How does a binder hold a patch of oily side chains when acidic groups and exposed backbone lie right beside it? Burying the first is favorable, but the others need polar partners or water. That is the problem this SCP2 domain-containing protein from Actinomycetota poses for a nanobody.

The target sequence: MIEDILKQFKSNLTDKNIDLSSIYFEITDIDKTFNLDSCVQINSSIEDGKFLKFKISTENLLLIVKGKKHPEDLLFNEKVKISGDISILAP

The starting nanobody: QVQLVESGGGSVQPGESLRLSCQASGRPSSPLIMAWYRQAPGKQRELVARIYSDGSTEYGDSAWGRFTISRDNTRNTVYLQMTSLNVEDTAVYYCNGLWLSSVPGLLLSEYWGRGTQVTVSS

Backbone model:
Amino acid sequence: MIEDILKQFKSNLTDKNIDLSSIYFEITDIDKTFNLDSCVQINSSIEDGKFLKFKISTENLLLIVKGKKHPEDLLFNEKVKISGDISILAP
Amino acid sequence: QVQLVESGGGSVQPGESLRLSCQASGRPSSPLIMAWYRQAPGKQRELVARIYSDGSTEYGDSAWGRFTISRDNTRNTVYLQMTSLNVEDTAVYYCNGLWLSSVPGLLLSEYWGRGTQVTVSS
């Protein structure tokens, strides 16, 4: 279920210059972490190196995918948390 | 909706200092990344300095050792303190901001200010 939601999220993205392999989603209601590029759960700690992680619930991630909520709104309302290396988003 | 408004530009003599300000408005959240770029006549736009929401900074080659970027999150304002200015620093300086997007299908939204002129001449 989460993998399919992430596949849809990834397919909806139009940002071309972001390294998706360095981006992870921690899904708070199931306490599992997924890589955005592969859309697959990781079984261990994020590997050494630069990464960026979004901490978000299944419900809120689904709302983004359905177009009912947007990342900025969720950040403002503290429904998503960002950690790691923000420079991954830099052009 | 988002507005980035630069101020503090002007004409100065070599060796003098200027402080540029950029105030961001129109979004409820703070930007993830704020930056200063510059473009001199006949040259490509280049990065001067970048500041991230965690406070870390990054400088372009042109700024090395002379310029300092800082931000005031309570005012949604970024600053560029420029010292030891020389004629090669003459350019239009642009404020740039990157936010998490409020547009479906985008992760980031990027905004540019209109720029402020800095002229260094004797």
């Amino acid at each position: 279920m989460i993998e399919d939601i992430l596949k849809q999220f990834k397919s909806n993205l139009t940002d071309k210059n972001i390294d998706l392999s360095s981006i992870y989603f921690e899904i708070t209601d199931i306490d599992k972490t997924f890589n955005l590029d592969s859309c697959v759960q990781i079984n261990s700690s994020i590997e050494d190196g630069k990464f960026l992680k979004f901490k978000i619930s299944t419900e809120n991630l689904l709302l983004i995918v359905k177009g009912k909520k947007h990342p900025e709104d969720l950040l403002f309302n503290e429904k998503v948390k960002i950690s790691g290396d923000i420079s991954i988003l830099a052009p | 909706q988002v507005q980035l408004v630069e101020s503090g530009g002007g004409s100065v003599q070599p060796g003098e200092s200027l402080r540029l300000s950029c105030q961001a408005s129109g979004r409820p959240s703070s930007p993830l990344i704020m930056a200063w770029y510059r473009q001199a006549p006949g040259k490509q736009r280049e990065l001067v300095a970048r500041i991230y929401s965690d406070g870390s900074t990054e400088y372009g080659d042109s700024a090395w050792g002379r310029f300092t970027i800082s931000r005031d999150n309570t005012r949604n304002t970024v600053y560029l303190q420029m010292t030891s200015l020389n004629v090669e620093d003459t350019a239009v300086y642009y404020c740039n901001g990157l936010w998490l997007s409020s547009v479906p299908g985008l992760l980031l939204s990027e905004y540019w200010g209109r720029g402020t002129q800095v002229t260094v001449s004797s």

Every structure here is predicted and every binding outcome inferred from it, with nothing measured. Numbering runs sequentially along each chain and follows no antibody scheme.

At the start, the binder's CDR1 pairs R27 with target E72, while binder I33 and Y52 (CDR2) rest on target I86 and A90. In CDR3, L100 meets target P71 and L75, and L107 and L108 lie against target I18. Each trial makes replacements in the parent, the best binder so far.

What do S101V and S102D do together in CDR3? They are predicted to diminish binding. In the parent both serines touch target E72, S101 through a backbone hydrogen bond. The variant cannot be placed reliably, so repulsion between the new aspartate and that glutamate is only a possibility.

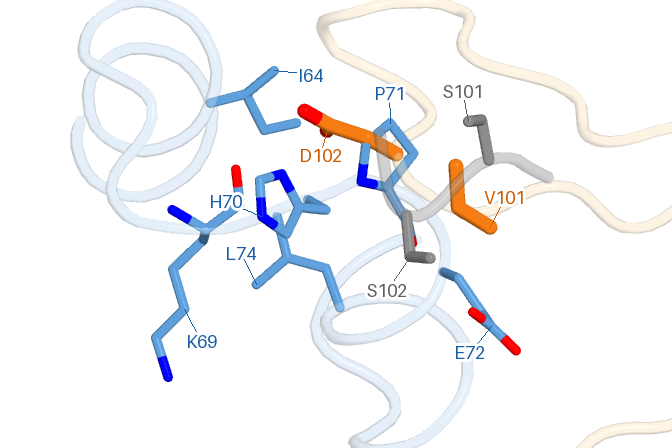
S101V and S102D laid onto the parent's pose near target H70, P71 and E72, with old side chains gray, new ones orange and target residues blue. Throughout, dashed lines are the polar contacts of just the one model drawn; the description keeps to bonds found in a majority of the models.

How about D54E in CDR2, with S102P and L106P? Predicted affinity increases greatly, and this becomes the parent. Both prolines only graze the target, and E54 sits near the like-charged target D85, but binder S101 and L107 gain contact with target P71. The prolines may shape the loop, though no single replacement can be credited.

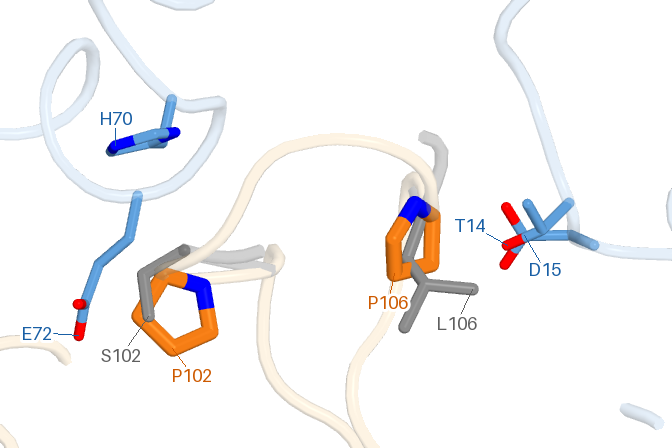
S102P and L106P beside target T14, D15, H70 and E72.

Does moving a methyl branch, as in L108I, matter? Predicted binding is essentially unchanged, and the parent stays. Either isomer leans on target L89 and hydrogen-bonds through its backbone to target D15.

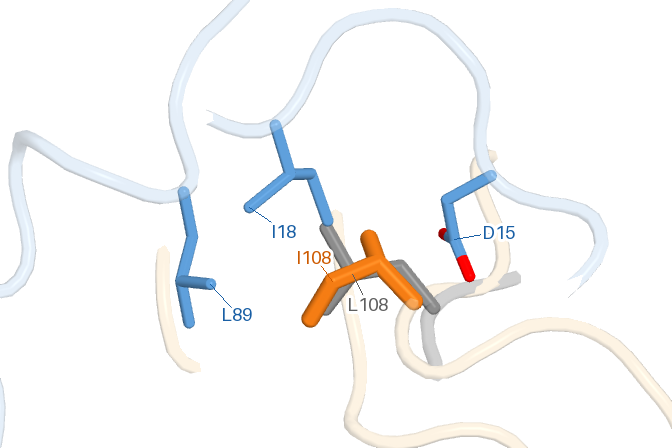
L108I with target D15, I18 and L89.

What follows from I33Y, S101N and P104L? Predicted binding is much weaker, and no dependable pose emerges. In the parent, I33 nestles against target I86, L89 and A90, S101 against target P71, and P104 against target G67 and H70. Tyrosine may be too large for the first spot, but any of the three could be responsible.

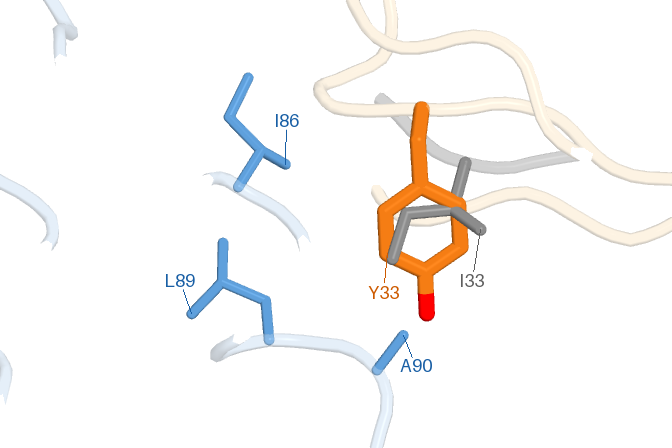
I33Y against target I86, L89 and A90.

And if P102S restores the original serine? This is predicted to boost binding, and it is carried forward. The serine settles on target H70, which the proline only brushed. Binder S101 loses its backbone bond to target E72, while binder V103 reaches target F9, N12 and I64, suggesting that a freer loop can find this largely hydrophobic patch. The earlier gain evidently belongs to D54E, L106P or both.

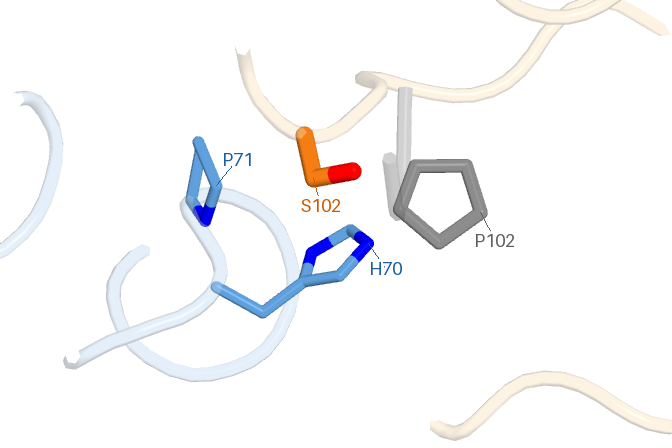
P102S near target H70 and P71, with the old binder laid onto the new pose.

Where do V103P and L108M take the design? Predicted binding is stronger, giving a new parent. P103 retains contact with target F9 and I64, and M108 with target L89. Elsewhere, binder L100 gains target F54 and a backbone hydrogen bond to target E72, while binder R27 loses its salt bridge. Better seating of CDR3 may explain the pair's effect.

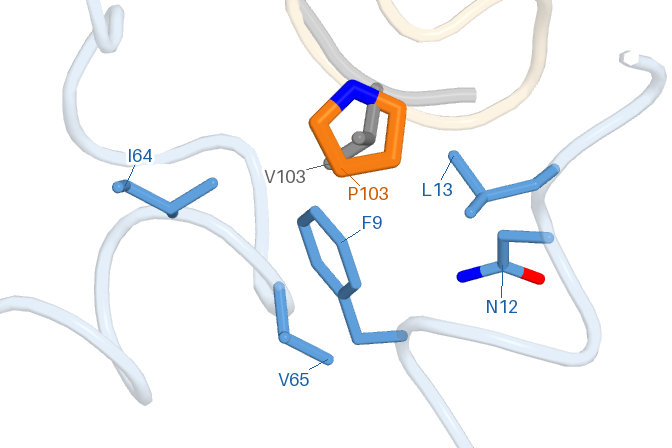
V103P among target F9, N12, L13, I64 and V65.

What happens with E54W and W99K? Predicted affinity decreases sharply. K99 adds a salt bridge to target E72, where tryptophan simply packed, but W54 finds no lasting partner, and CDR1 loses packing against target E72, F76 and L89. A new charge pair does not guarantee a net gain.

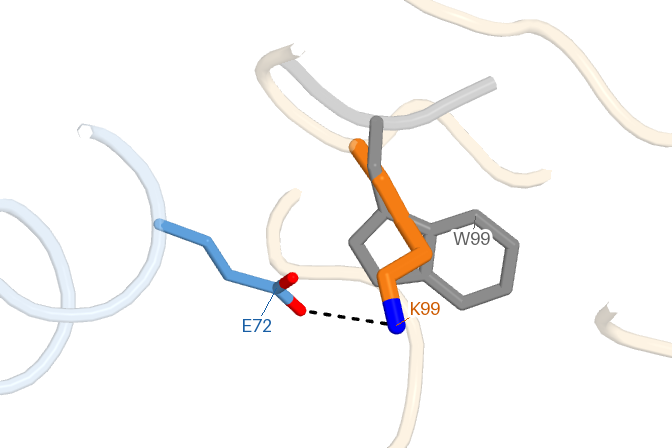
W99K beside target E72.

How do E54V, L100W and P103H fare? Together they are predicted to diminish binding greatly. W100 extends beyond leucine's contacts to target F9, I64, L75 and V80, H103 adds a hydrogen bond to target N12, and V54 skims target I86. These richer contacts do not explain the loss.

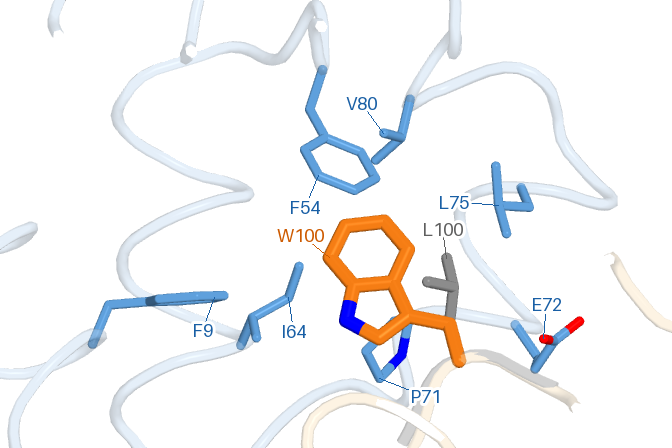
L100W among target F9, F54, I64, P71, L75 and V80.

What about S53D with L100V? Predicted binding is far weaker. Binder position 53 hardly meets target I86 before or after. Valine touches target P71 and L75 but gives up target F54 and the backbone bond to E72, so it may be too short, although the added negative charge could also contribute.

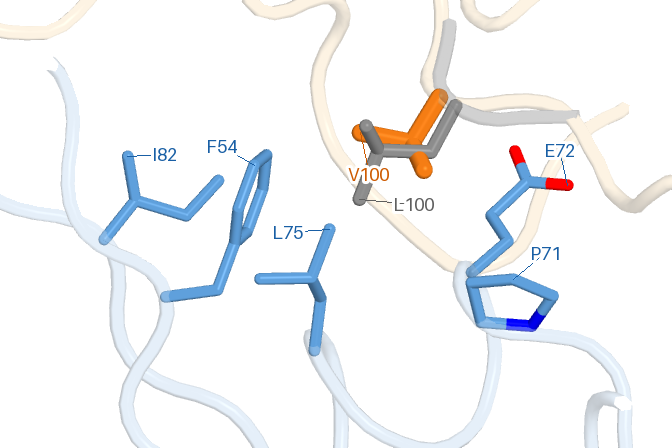
L100V with target F54, P71, E72 and L75.

Does P28T alone, in CDR1, make a difference? Predicted affinity decreases. Proline lies against the ring of target F76, which threonine scarcely reaches, and binder L100 also loses its hold on target E72. Proline's rigid, nonpolar ring probably suits that aromatic surface better.

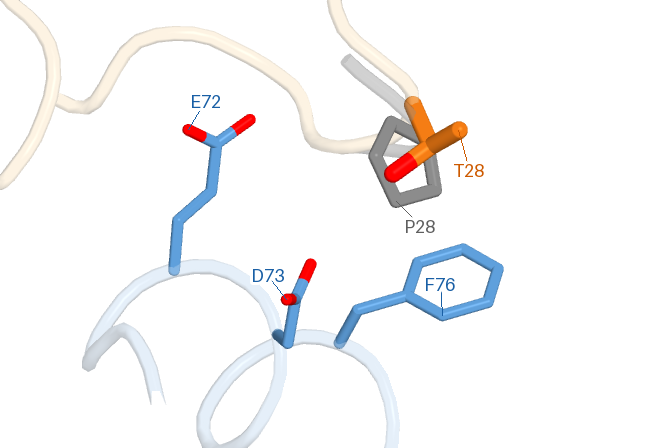
P28T near target E72, D73 and F76.

Suppose L100V comes with R50I and S53N instead? Predicted affinity decreases steeply. Valine again misses target F54, N53 remains peripheral, and binder positions 50 and 52 both let go of target A90. Suspicion of the valine grows, but CDR2 has losses of its own.

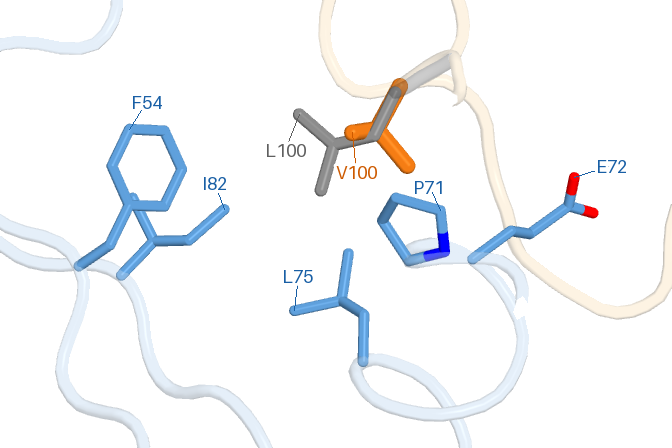
L100V beside target F54, P71, E72 and I82.

What if two serines turn aromatic, through S29W and S101Y? The result is much weaker predicted binding. W29 trades a hydrogen bond to target E72 for packing across target E72, D73 and F76, while binder P28 loses that phenylalanine. Y101, like the serine, makes little contact. The tryptophan may displace a useful neighbor.

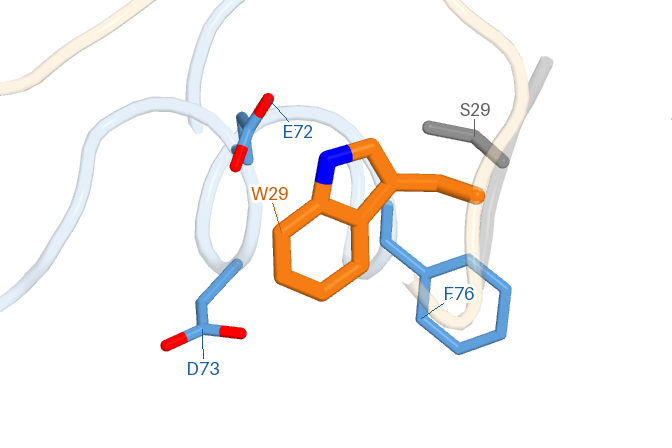
S29W against target E72, D73 and F76.

How does the site respond to M108F? This single replacement is predicted to diminish binding markedly. Methionine rests on target L89, whereas phenylalanine also reaches target I18, L52 and F54. Meanwhile, binder W99 and L100 lose their contacts with target E72. The rigid ring may fit only by unseating other parts of CDR3.

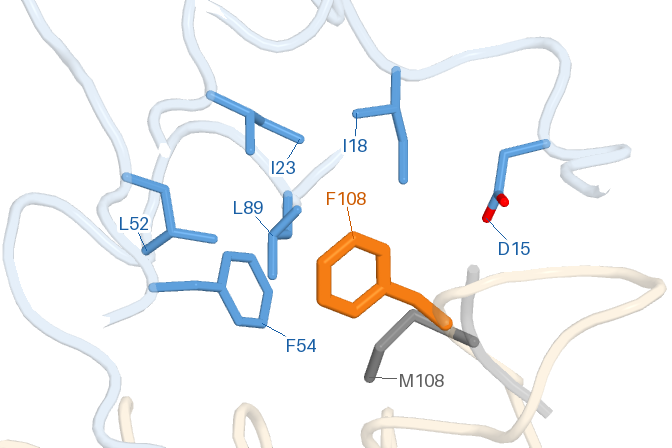
M108F among target I18, L52, F54 and L89.

What does a charge do, introduced by L107E? Predicted binding becomes far weaker. Leucine covers target F9, L13 and I18. Glutamate hydrogen-bonds to target T14 and D15 but abandons F9. Those bonds probably cannot repay stripping water from a carboxylate among oily groups and beside an aspartate.

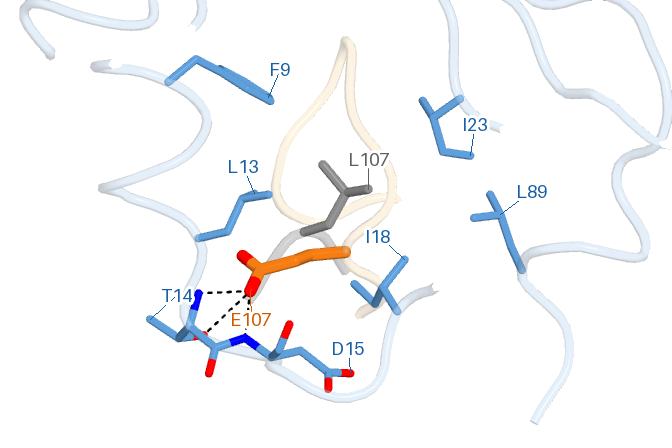
L107E with target F9, L13, T14, D15 and I18.

And I33Y combined with S102E and G105Q? Predicted affinity decreases greatly, leaving no trustworthy pose. In the parent, S102 touches target H70 and the G105 backbone bonds to the backbone of target N12 and T14, a close approach that may need glycine. Tyrosine could again crowd the site of binder I33, but the effects cannot be separated.

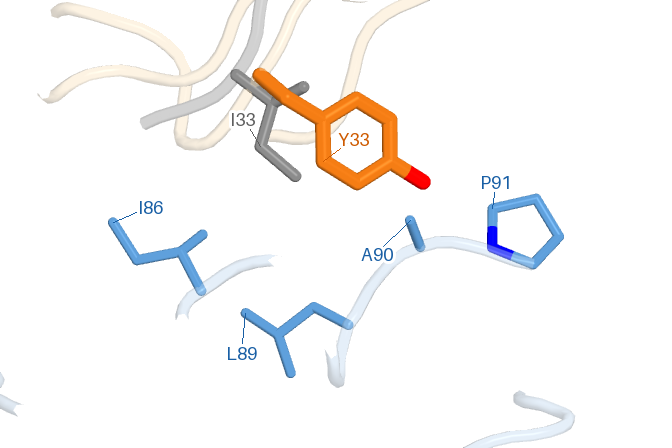
I33Y near target I86, L89, A90 and P91.

What comes of pairing E54W with P104Q? Predicted binding is much weaker, and the binder's placement is uncertain. The parent's P104 touches target N12 and may brace the loop. Removing the like charge near target D85 has now accompanied three large losses, though never as the only replacement.

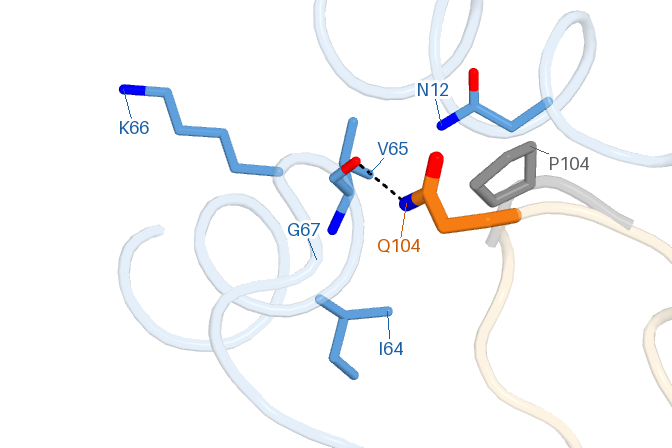
P104Q beside target N12, I64 and V65.

How do R27M, L32H and L107P play out? They are predicted to diminish binding severely, with no credible pose to inspect. In the parent, R27 hydrogen-bonds to target H70, L32 contacts target I82, and the L107 backbone bonds to target D15. Proline lacks both leucine's reach and its amide hydrogen, one plausible cause among three.

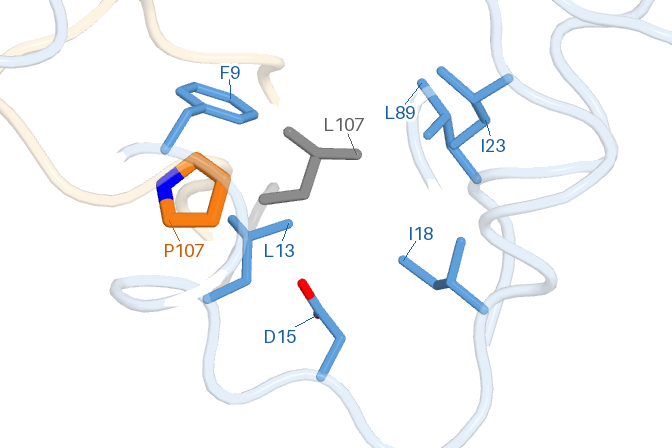
L107P laid onto the parent's pose near target F9, L13, D15 and I18.

What of Y52M, E58L and L100S? Predicted affinity decreases by a wide margin, and the complex cannot be modelled with confidence. E58 is marginal in the parent, but Y52 covers target I86, S87 and A90, and L100 sits on target F54 and P71. Disturbing two packing sites at once is a likely cost.

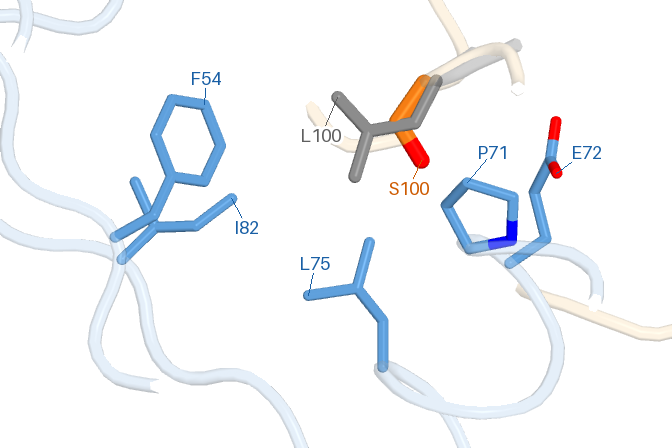
L100S with target F54, P71, E72 and L75.

The best design overall comes from the sixth trial. It carries D54E, V103P, L106P and L108M, with a confidently modelled interface and much stronger predicted binding than the start.

Its sequence: QVQLVESGGGSVQPGESLRLSCQASGRPSSPLIMAWYRQAPGKQRELVARIYSEGSTEYGDSAWGRFTISRDNTRNTVYLQMTSLNVEDTAVYYCNGLWLSSPPGPLMSEYWGRGTQVTVSS

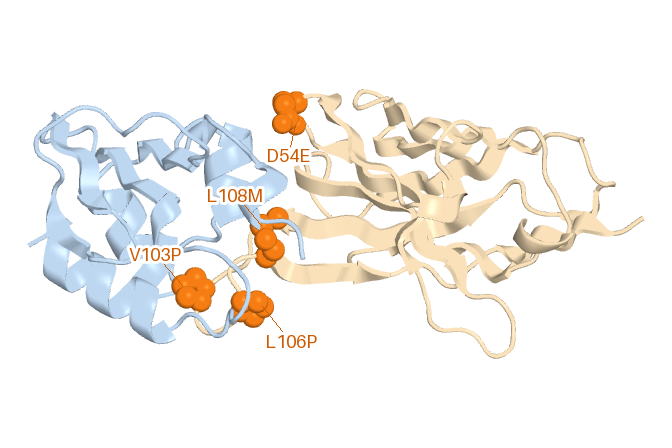
The whole final complex, with the target pale blue, the binder pale orange and side chains that differ from the start as orange spheres.

So what does this target want? The predictions favor a CDR3 of moderately sized nonpolar side chains: L100 on target F54 and P71, P103 on target F9 and I64, L107 on target F9, L13 and I18, and methionine, leucine or isoleucine at 108 on target L89. They prefer serine to proline at binder position 102, and favor E54 with P106 as a pair. The loop's backbone supplies hydrogen bonds to target N12, T14, D15 and E72. Around it, binder P28 covers target F76, and binder I33 and Y52 cover target I86 and A90.

The clearest things to avoid in the binder are glutamate at 107, phenylalanine at 108 and threonine at 28. Resizing L100 or putting tyrosine at 33 also looks unfavorable, though only combined replacements support this. Extra contacts alone do not promise stronger predicted binding, especially when established ones are lost.